# What a three-helix minibinder needs at the cobalamin enzyme's Arg11–Trp95–Phe149 surface

## The target and its site

The target is the bifunctional adenosylcobalamin biosynthesis protein from Agarivorans, possibly a single domain of it. Enzymes of this family work in the late steps of making the vitamin B12 cofactor.

Target sequence: MMISLVLGGIRSGKSAWAEQQFKSNSELKPVYIATAKASDEEMSQRIAHHRSLRKASFETHELDYSKEVLSQVVLSYAAKKQPILLECMSTWLGWWLCTNKSVDQQLLDIQQQSATLLASLDELDSDLVIVSNEVGLGLVSDNAMGRRFADELGRLNQALAAKADKVVFVSAGLPLVLKE

The binder is a 76-residue minibinder with three helices.

Starting binder: GYSPEETERLRREFRDFMRDRIEAEVEQARRDARAGASDEVLARGQLAASELFSDMMFLLEYGTPDEILAYRARLQ

Every structure and outcome below comes from computation; nothing here has been measured.

Helix 1 of the binder runs along the target's Asn100 and its Asp142–Phe149 stretch. Helix 2 covers Lys37–Ser39, Trp95 and Cys98, then reaches Arg11 and Lys14. Helix 3 sits near the target's Asp40, Glu42 and Arg46. "The template" means the best design so far, and each variant is compared with it.

## Lys37, Trp95 and the middle of helix 2

The first variant is E23Q/E51Y/Y62V/R74M. In the template, binder Glu23 hydrogen-bonds target Asn143, Glu51 forms a salt bridge with Lys37, Tyr62 hydrogen-bonds Ser15 and Glu87 while packing on His50, and Arg74 pairs with Asp40 and Glu42. Scored against the target, this variant shows about the same predicted affinity, so the template stays. Gln23 keeps the Asn143 hydrogen bond, Tyr51 lies against Lys37, Ala38, Ser39 and Trp95, and Val62 still packs on His50, but Met74 has little contact. New packing may offset the lost charge pairs.

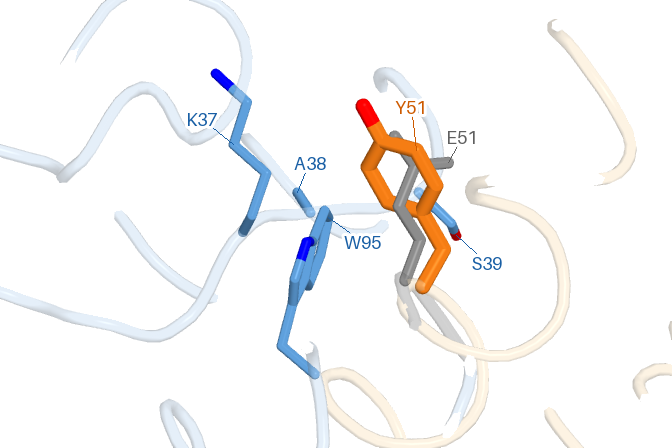
E51Y, with the old side chain gray, the new one orange, and the target's Lys37, Ala38, Ser39 and Trp95 blue. The close-ups each come from a single predicted structure, whose polar contacts are dashed; the description keeps to bonds found in a majority of the models.

Next comes E23Y/A29E/S50E/S54D. Besides Glu23 at Asn143, the template has Ala29 packing on target Asn100, Ser50 hydrogen-bonding the backbone of Trp95, and Ser54 doing the same to the backbone of Lys37. Predicted binding after these mutations is far weaker, and the template stays. The model doesn't settle on a reliable placement for this variant, so there are no new contacts to read. Larger or charged side chains at small positions are a plausible cause, but the four mutations can't be separated.

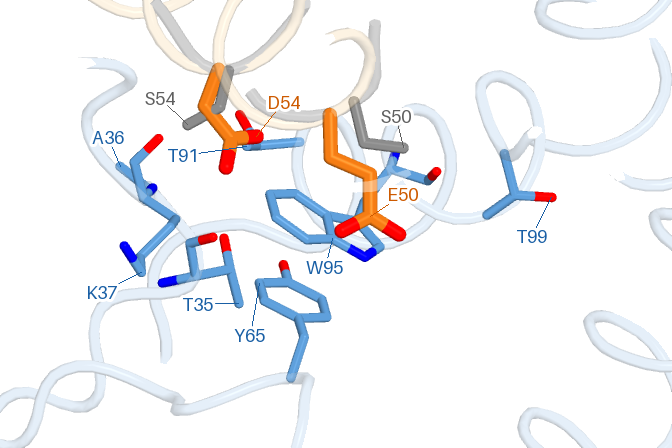
S50E and S54D laid onto the earlier design's pose, near the target's Lys37, Thr91 and Trp95.

S50A/E51A/M57I/Y62H returns to the same stretch. Ser50 and Glu51 have the contacts already described, with Glu51 also packing on Ser39 and Trp95. Met57 only grazes target Ser90, Thr91 and Asn133, and Tyr62 reaches Ser15, Glu87 and His50. For the log, this variant versus the template: predicted better. It becomes the new template. Ala50 packs on Trp95, Ala51 on Lys37 and Ser39, Ile57 on Thr91 and Leu139, and His62 hydrogen-bonds His50. The gain may come from nonpolar contact outweighing the lost polar links, though the mutations share the credit.

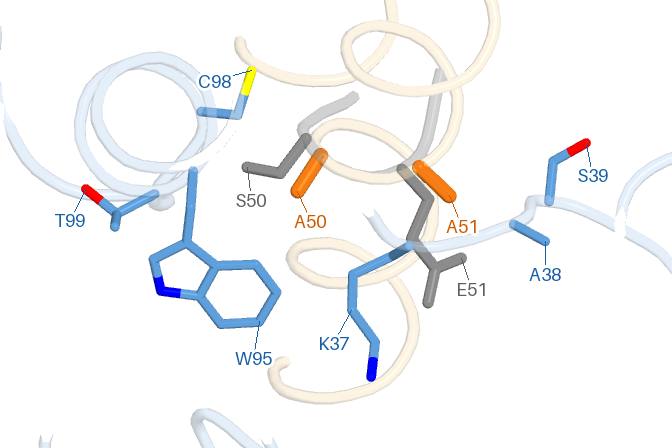
S50A and E51A, near the target's Lys37, Ser39, Trp95 and Cys98.

S54Q is a single mutation. The template's Ser54 packs on target Ala36 and Lys37, and its side chain hydrogen-bonds the backbone of Lys37. Curator note: with S54Q in place, the binder is predicted to bind the target far worse, and the template is kept. Gln54 actually gains hydrogen bonds, to the backbones of Thr35, Lys37 and Thr91, while the binder's Leu47 and Ala51 lose their packing on Lys37. The likely problem is size: a longer side chain seems to cost its neighbors their contacts.

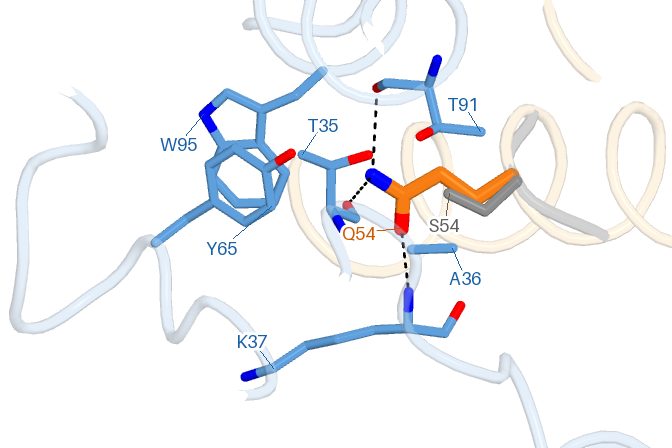
S54Q, near the target's Thr35, Ala36, Lys37 and Thr91.

## Asn100 and the Asn143–Phe149 stretch

L42H sits at the start of helix 2, where the template's Leu42 makes only marginal contact with target Asn100. Scored against the target, variant L42H shows a loss in predicted affinity, and the template stays. His42 both hydrogen-bonds and packs on Asn100, so the contacts don't explain the drop.

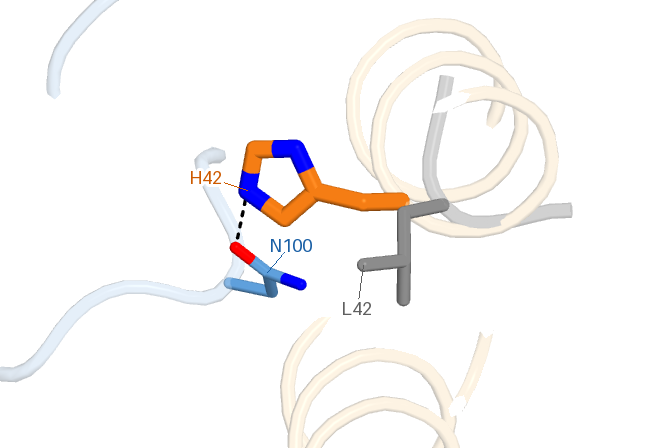
L42H, beside the target's Asn100.

R19F is on helix 1. The template's Arg19 packs on target Ser141 and Asn143. Predicted binding improves after R19F, and this variant becomes the new template. Phe19 keeps both contacts and adds Met145, Gly146 and Phe149. Nearby, binder Arg15 now packs on Leu139 and hydrogen-bonds the backbone of Val140, and Glu23 gains a salt bridge with Arg148. The likely reason is that a large aromatic side chain suits the nonpolar surface of Met145 and Phe149.

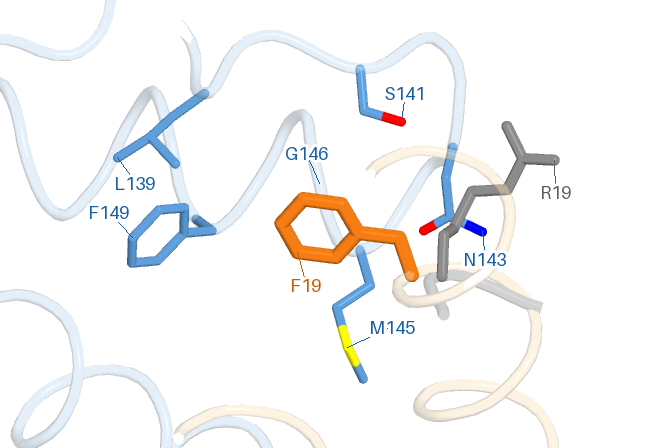
R19F, near the target's Asn143, Met145, Gly146 and Phe149.

## Helices 1 and 2 changed together

I22L/D55E/L59P/E61I touches both helices. In the template, Ile22 packs on target Met145, Asp55 hydrogen-bonds Ser39 and packs on Met43, Leu59 also packs on Met43, and Glu61 has a salt bridge with Lys14 plus hydrogen bonds to Arg11 and Asn133. For the log, this variant versus the template: predicted far worse. The template stays. Leu22 and Pro59 keep their packing, and Glu55 keeps Ser39 but sits close to the like-charged Asp40. Ile61 retains only backbone hydrogen bonding with Arg11. Proline tends to disrupt a helix, so L59P is a reasonable suspect, unproven in this mix.

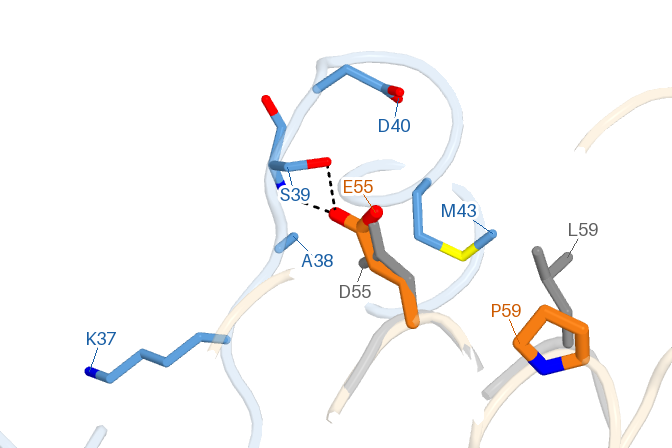
D55E and L59P, near the target's Ala38, Ser39, Asp40 and Met43.

E23Q/V26S/L42M/L60I follows. The template's Glu23 contacts target Asn143, Met145 and Arg148, Val26 packs on Cys98 and Met145, Leu42 is marginal at Asn100, and Leu60 packs on Ile10. Curator note: with these mutations in place, the binder is expected to bind the target worse, so the template doesn't change. Gln23 loses the salt bridge with Arg148, Ser26 has only faint contacts, Met42 gains a backbone hydrogen bond to Asn100, and Ile60 behaves like Leu60. Losing nonpolar packing at position 26 may contribute, but this variant can't isolate it.

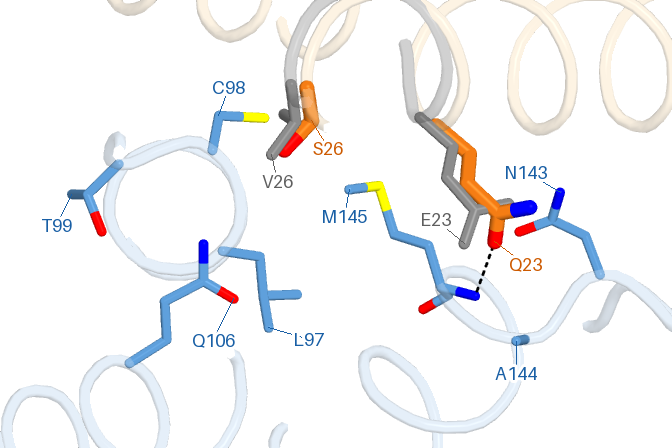
E23Q and V26S, near the target's Cys98, Asn143 and Met145.

I22Q/R30V/L52V/I57S alters four more positions. The template's Ile22 packs on target Met145, Arg30 packs on Asn100 and hydrogen-bonds the backbone of Lys101, Leu52 is marginal at Ser39, and Ile57 packs on Thr91 and Leu139. Scored against the target, this variant shows a large loss in predicted affinity, and the template stays. Gln22 still packs on Met145, Val30 keeps only Asn100, Val52 has no steady contact, and Ser57 has little. The binder's Phe19 also loses Asn143 and Met145. Polar side chains replacing nonpolar ones at 22 and 57 may be part of the cause.

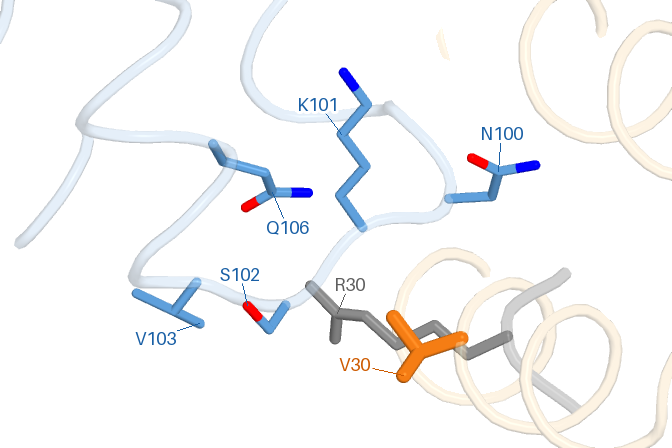
R30V, near the target's Asn100, Lys101 and Ser102.

R15S/D20G/Q46I/R74K trims several polar groups. In the template, Arg15 packs on target Leu139 and Val140, Asp20 hydrogen-bonds Asn143, Gln46 hydrogen-bonds the backbone of Trp95 while packing on Trp95, Cys98 and Thr99, and Arg74 pairs with Asp40 and Glu42. Predicted binding is about unchanged, and the template remains. Ser15 and Gly20 make slight contact, Ile46 packs on Trp95, Thr99 and Asn100, and Lys74 keeps the Glu42 salt bridge. The retained packing and charge pairing may cover the losses.

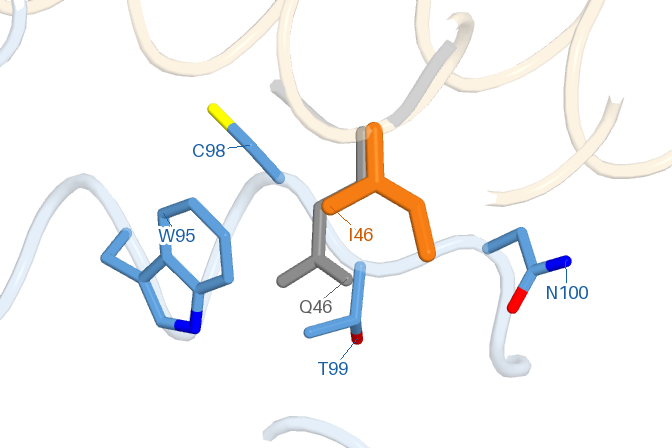
Q46I, near the target's Trp95, Cys98, Thr99 and Asn100.

## Asn100 and the Leu139–Ser141 loop

A29T is a lone mutation on helix 1, where the template's Ala29 packs on target Asn100. For the log, A29T versus the template: predicted equivalent. The template stays. Thr29 makes the same contact, so the small increase in size appears to be tolerated.

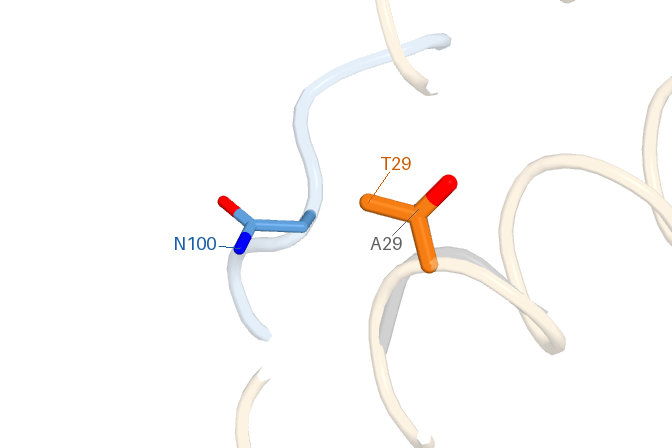
A29T, beside the target's Asn100.

R11Q/R15K/E23A/H62F comes next. The template's Arg11 lies close to the target's own Arg11, a like-charge pairing. Arg15 contacts Leu139 and Val140, Glu23 contacts Asn143, Met145 and Arg148, and His62 hydrogen-bonds and packs on His50. Curator note: with this set in place, the binder is predicted to bind about the same, and the template is retained. Gln11 removes the charge clash but has little contact, Lys15 keeps the loop and adds Ser141, Ala23 keeps only Met145, and Phe62 still packs on His50. Relief at 11 may offset the polar losses at 23.

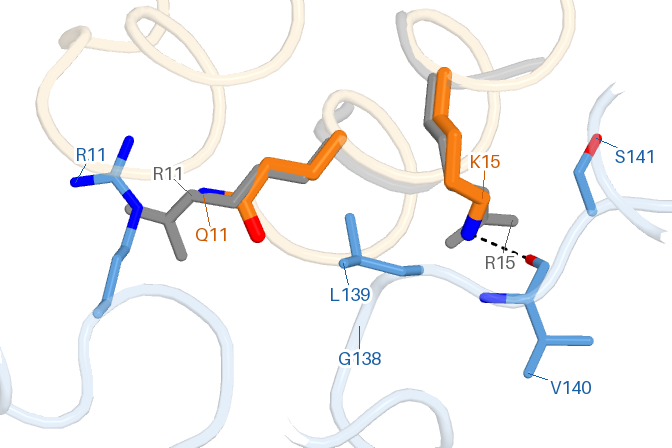
R11Q and R15K, near the target's Arg11, Leu139, Val140 and Ser141.

## Lys14, His50 and the two ends of helix 2

E61D shortens an acid near the end of helix 2. The template's Glu61 has a salt bridge with target Lys14, hydrogen bonds to Arg11 and Asn133, and packing on Ile10. Scored against the target, variant E61D shows about no change in predicted affinity, and the template stays. Asp61 keeps only the Lys14 salt bridge, which suggests the charge pairing matters more than the other contacts.

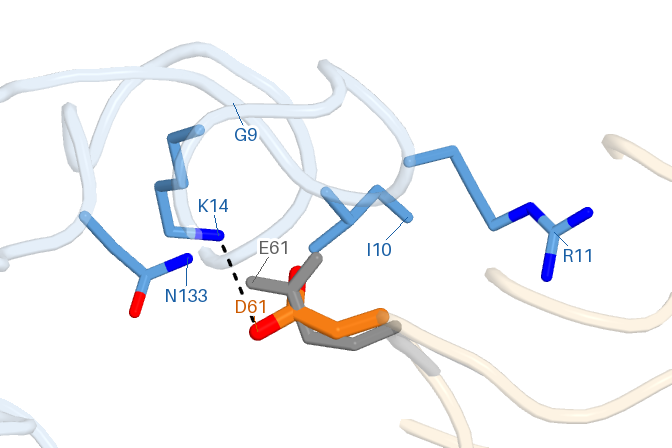
E61D, near the target's Ile10, Arg11, Lys14 and Asn133.

D16R/F58H/L59K/E67A spans all three helices. The template's Asp16 hydrogen-bonds target Ser141, Phe58 packs on Met43, Arg46, Ile47 and His50, Leu59 packs on Met43, and Glu67 has a salt bridge with Arg46. Predicted binding after these mutations is about unchanged, and the template remains. Arg16 gains a salt bridge with Asp142 and Lys59 one with Glu42, while His58 makes slight contact and Ala67 none that lasts. The new charge pairs may compensate for the lost packing.

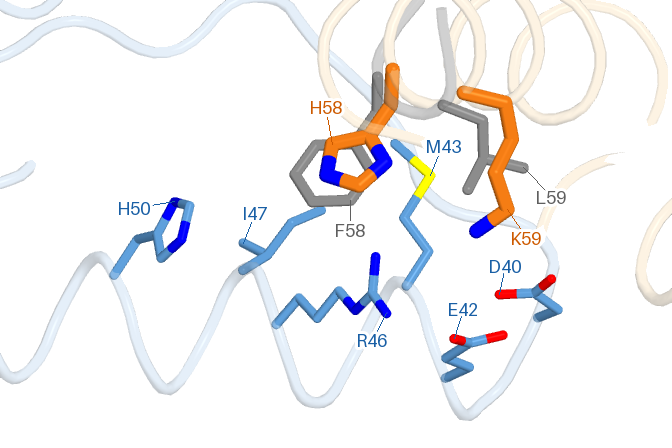
F58H and L59K, near the target's Glu42, Met43, Arg46 and His50.

H62F now appears alone. The template's His62 hydrogen-bonds target His50 and packs on it. For the log, H62F versus the template: predicted equivalent. The template stays. Phe62 keeps the packing without the hydrogen bond, so that bond probably adds little.

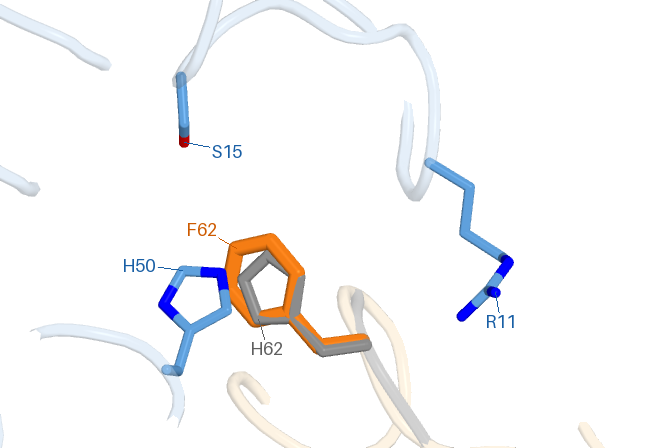
H62F, near the target's Arg11, Ser15 and His50.

D20R/L42V/Q46T/R72L works mainly around Asn100 and Asn143. The template's Asp20 hydrogen-bonds target Asn143, Leu42 is marginal at Asn100, Gln46 contacts Trp95, Cys98 and Thr99, and Arg72 has no steady contact. Curator note: with this set in place, the binder is expected to bind about the same, so the template is unchanged. Arg20 packs on Asn143, Val42 on Asn100, and Thr46 on Trp95 and Thr99; Leu72 still touches nothing steadily. Preserved packing may be enough here.

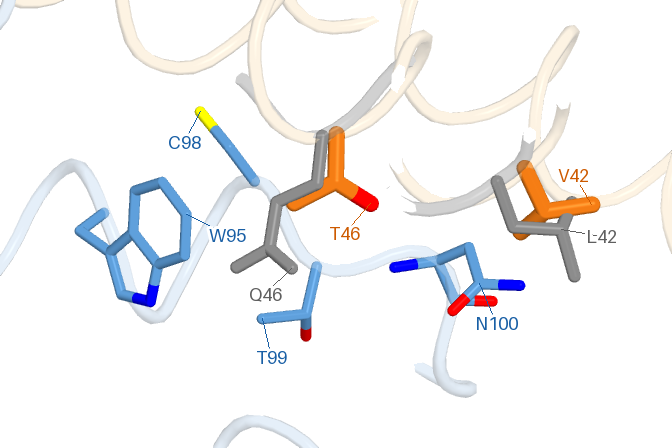
L42V and Q46T, near the target's Trp95, Thr99 and Asn100.

## The best design and what this target wants

The best design carries R19F/S50A/E51A/M57I/Y62H relative to the start, and its predicted binding is far better.

Final binder: GYSPEETERLRREFRDFMFDRIEAEVEQARRDARAGASDEVLARGQLAAAALFSDMIFLLEHGTPDEILAYRARLQ

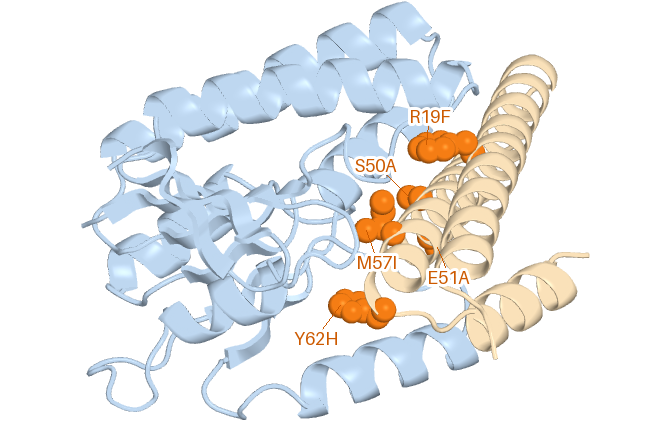
The whole final complex, target pale blue and binder pale orange, with side chains that differ from the start as orange spheres.

The clearest lessons come from single mutations. At position 19, the predictions favor a large aromatic side chain against the target's Met145 and Phe149. Position 54, beside target Lys37, favors small Ser over longer Gln. Position 42, near Asn100, disfavors His, while Val is tolerated within a mixed set. Positions 29, 61 and 62 have some freedom: Thr replaces Ala, Asp replaces Glu opposite Lys14, and Phe replaces His against His50, all with little predicted change.

Other lessons are shared. Ala50, Ala51 and Ile57 arrive together with His62, so small or nonpolar side chains facing Trp95, Lys37 and Thr91 look favorable as a group. Nonpolar residues at 22 and 26, near Met145, are sensible to keep, since their polar replacements appear only in weaker variants. Positions 15, 46 and 74 tolerate substitutions within mixed sets.

What to avoid, on these predictions, is extra bulk at 54. More tentatively, avoid acids at 29 and 50, proline at 59, and loss of the negative charge at 61. More hydrogen bonds alone don't promise better predicted binding: S54Q and L42H both add them and rank lower.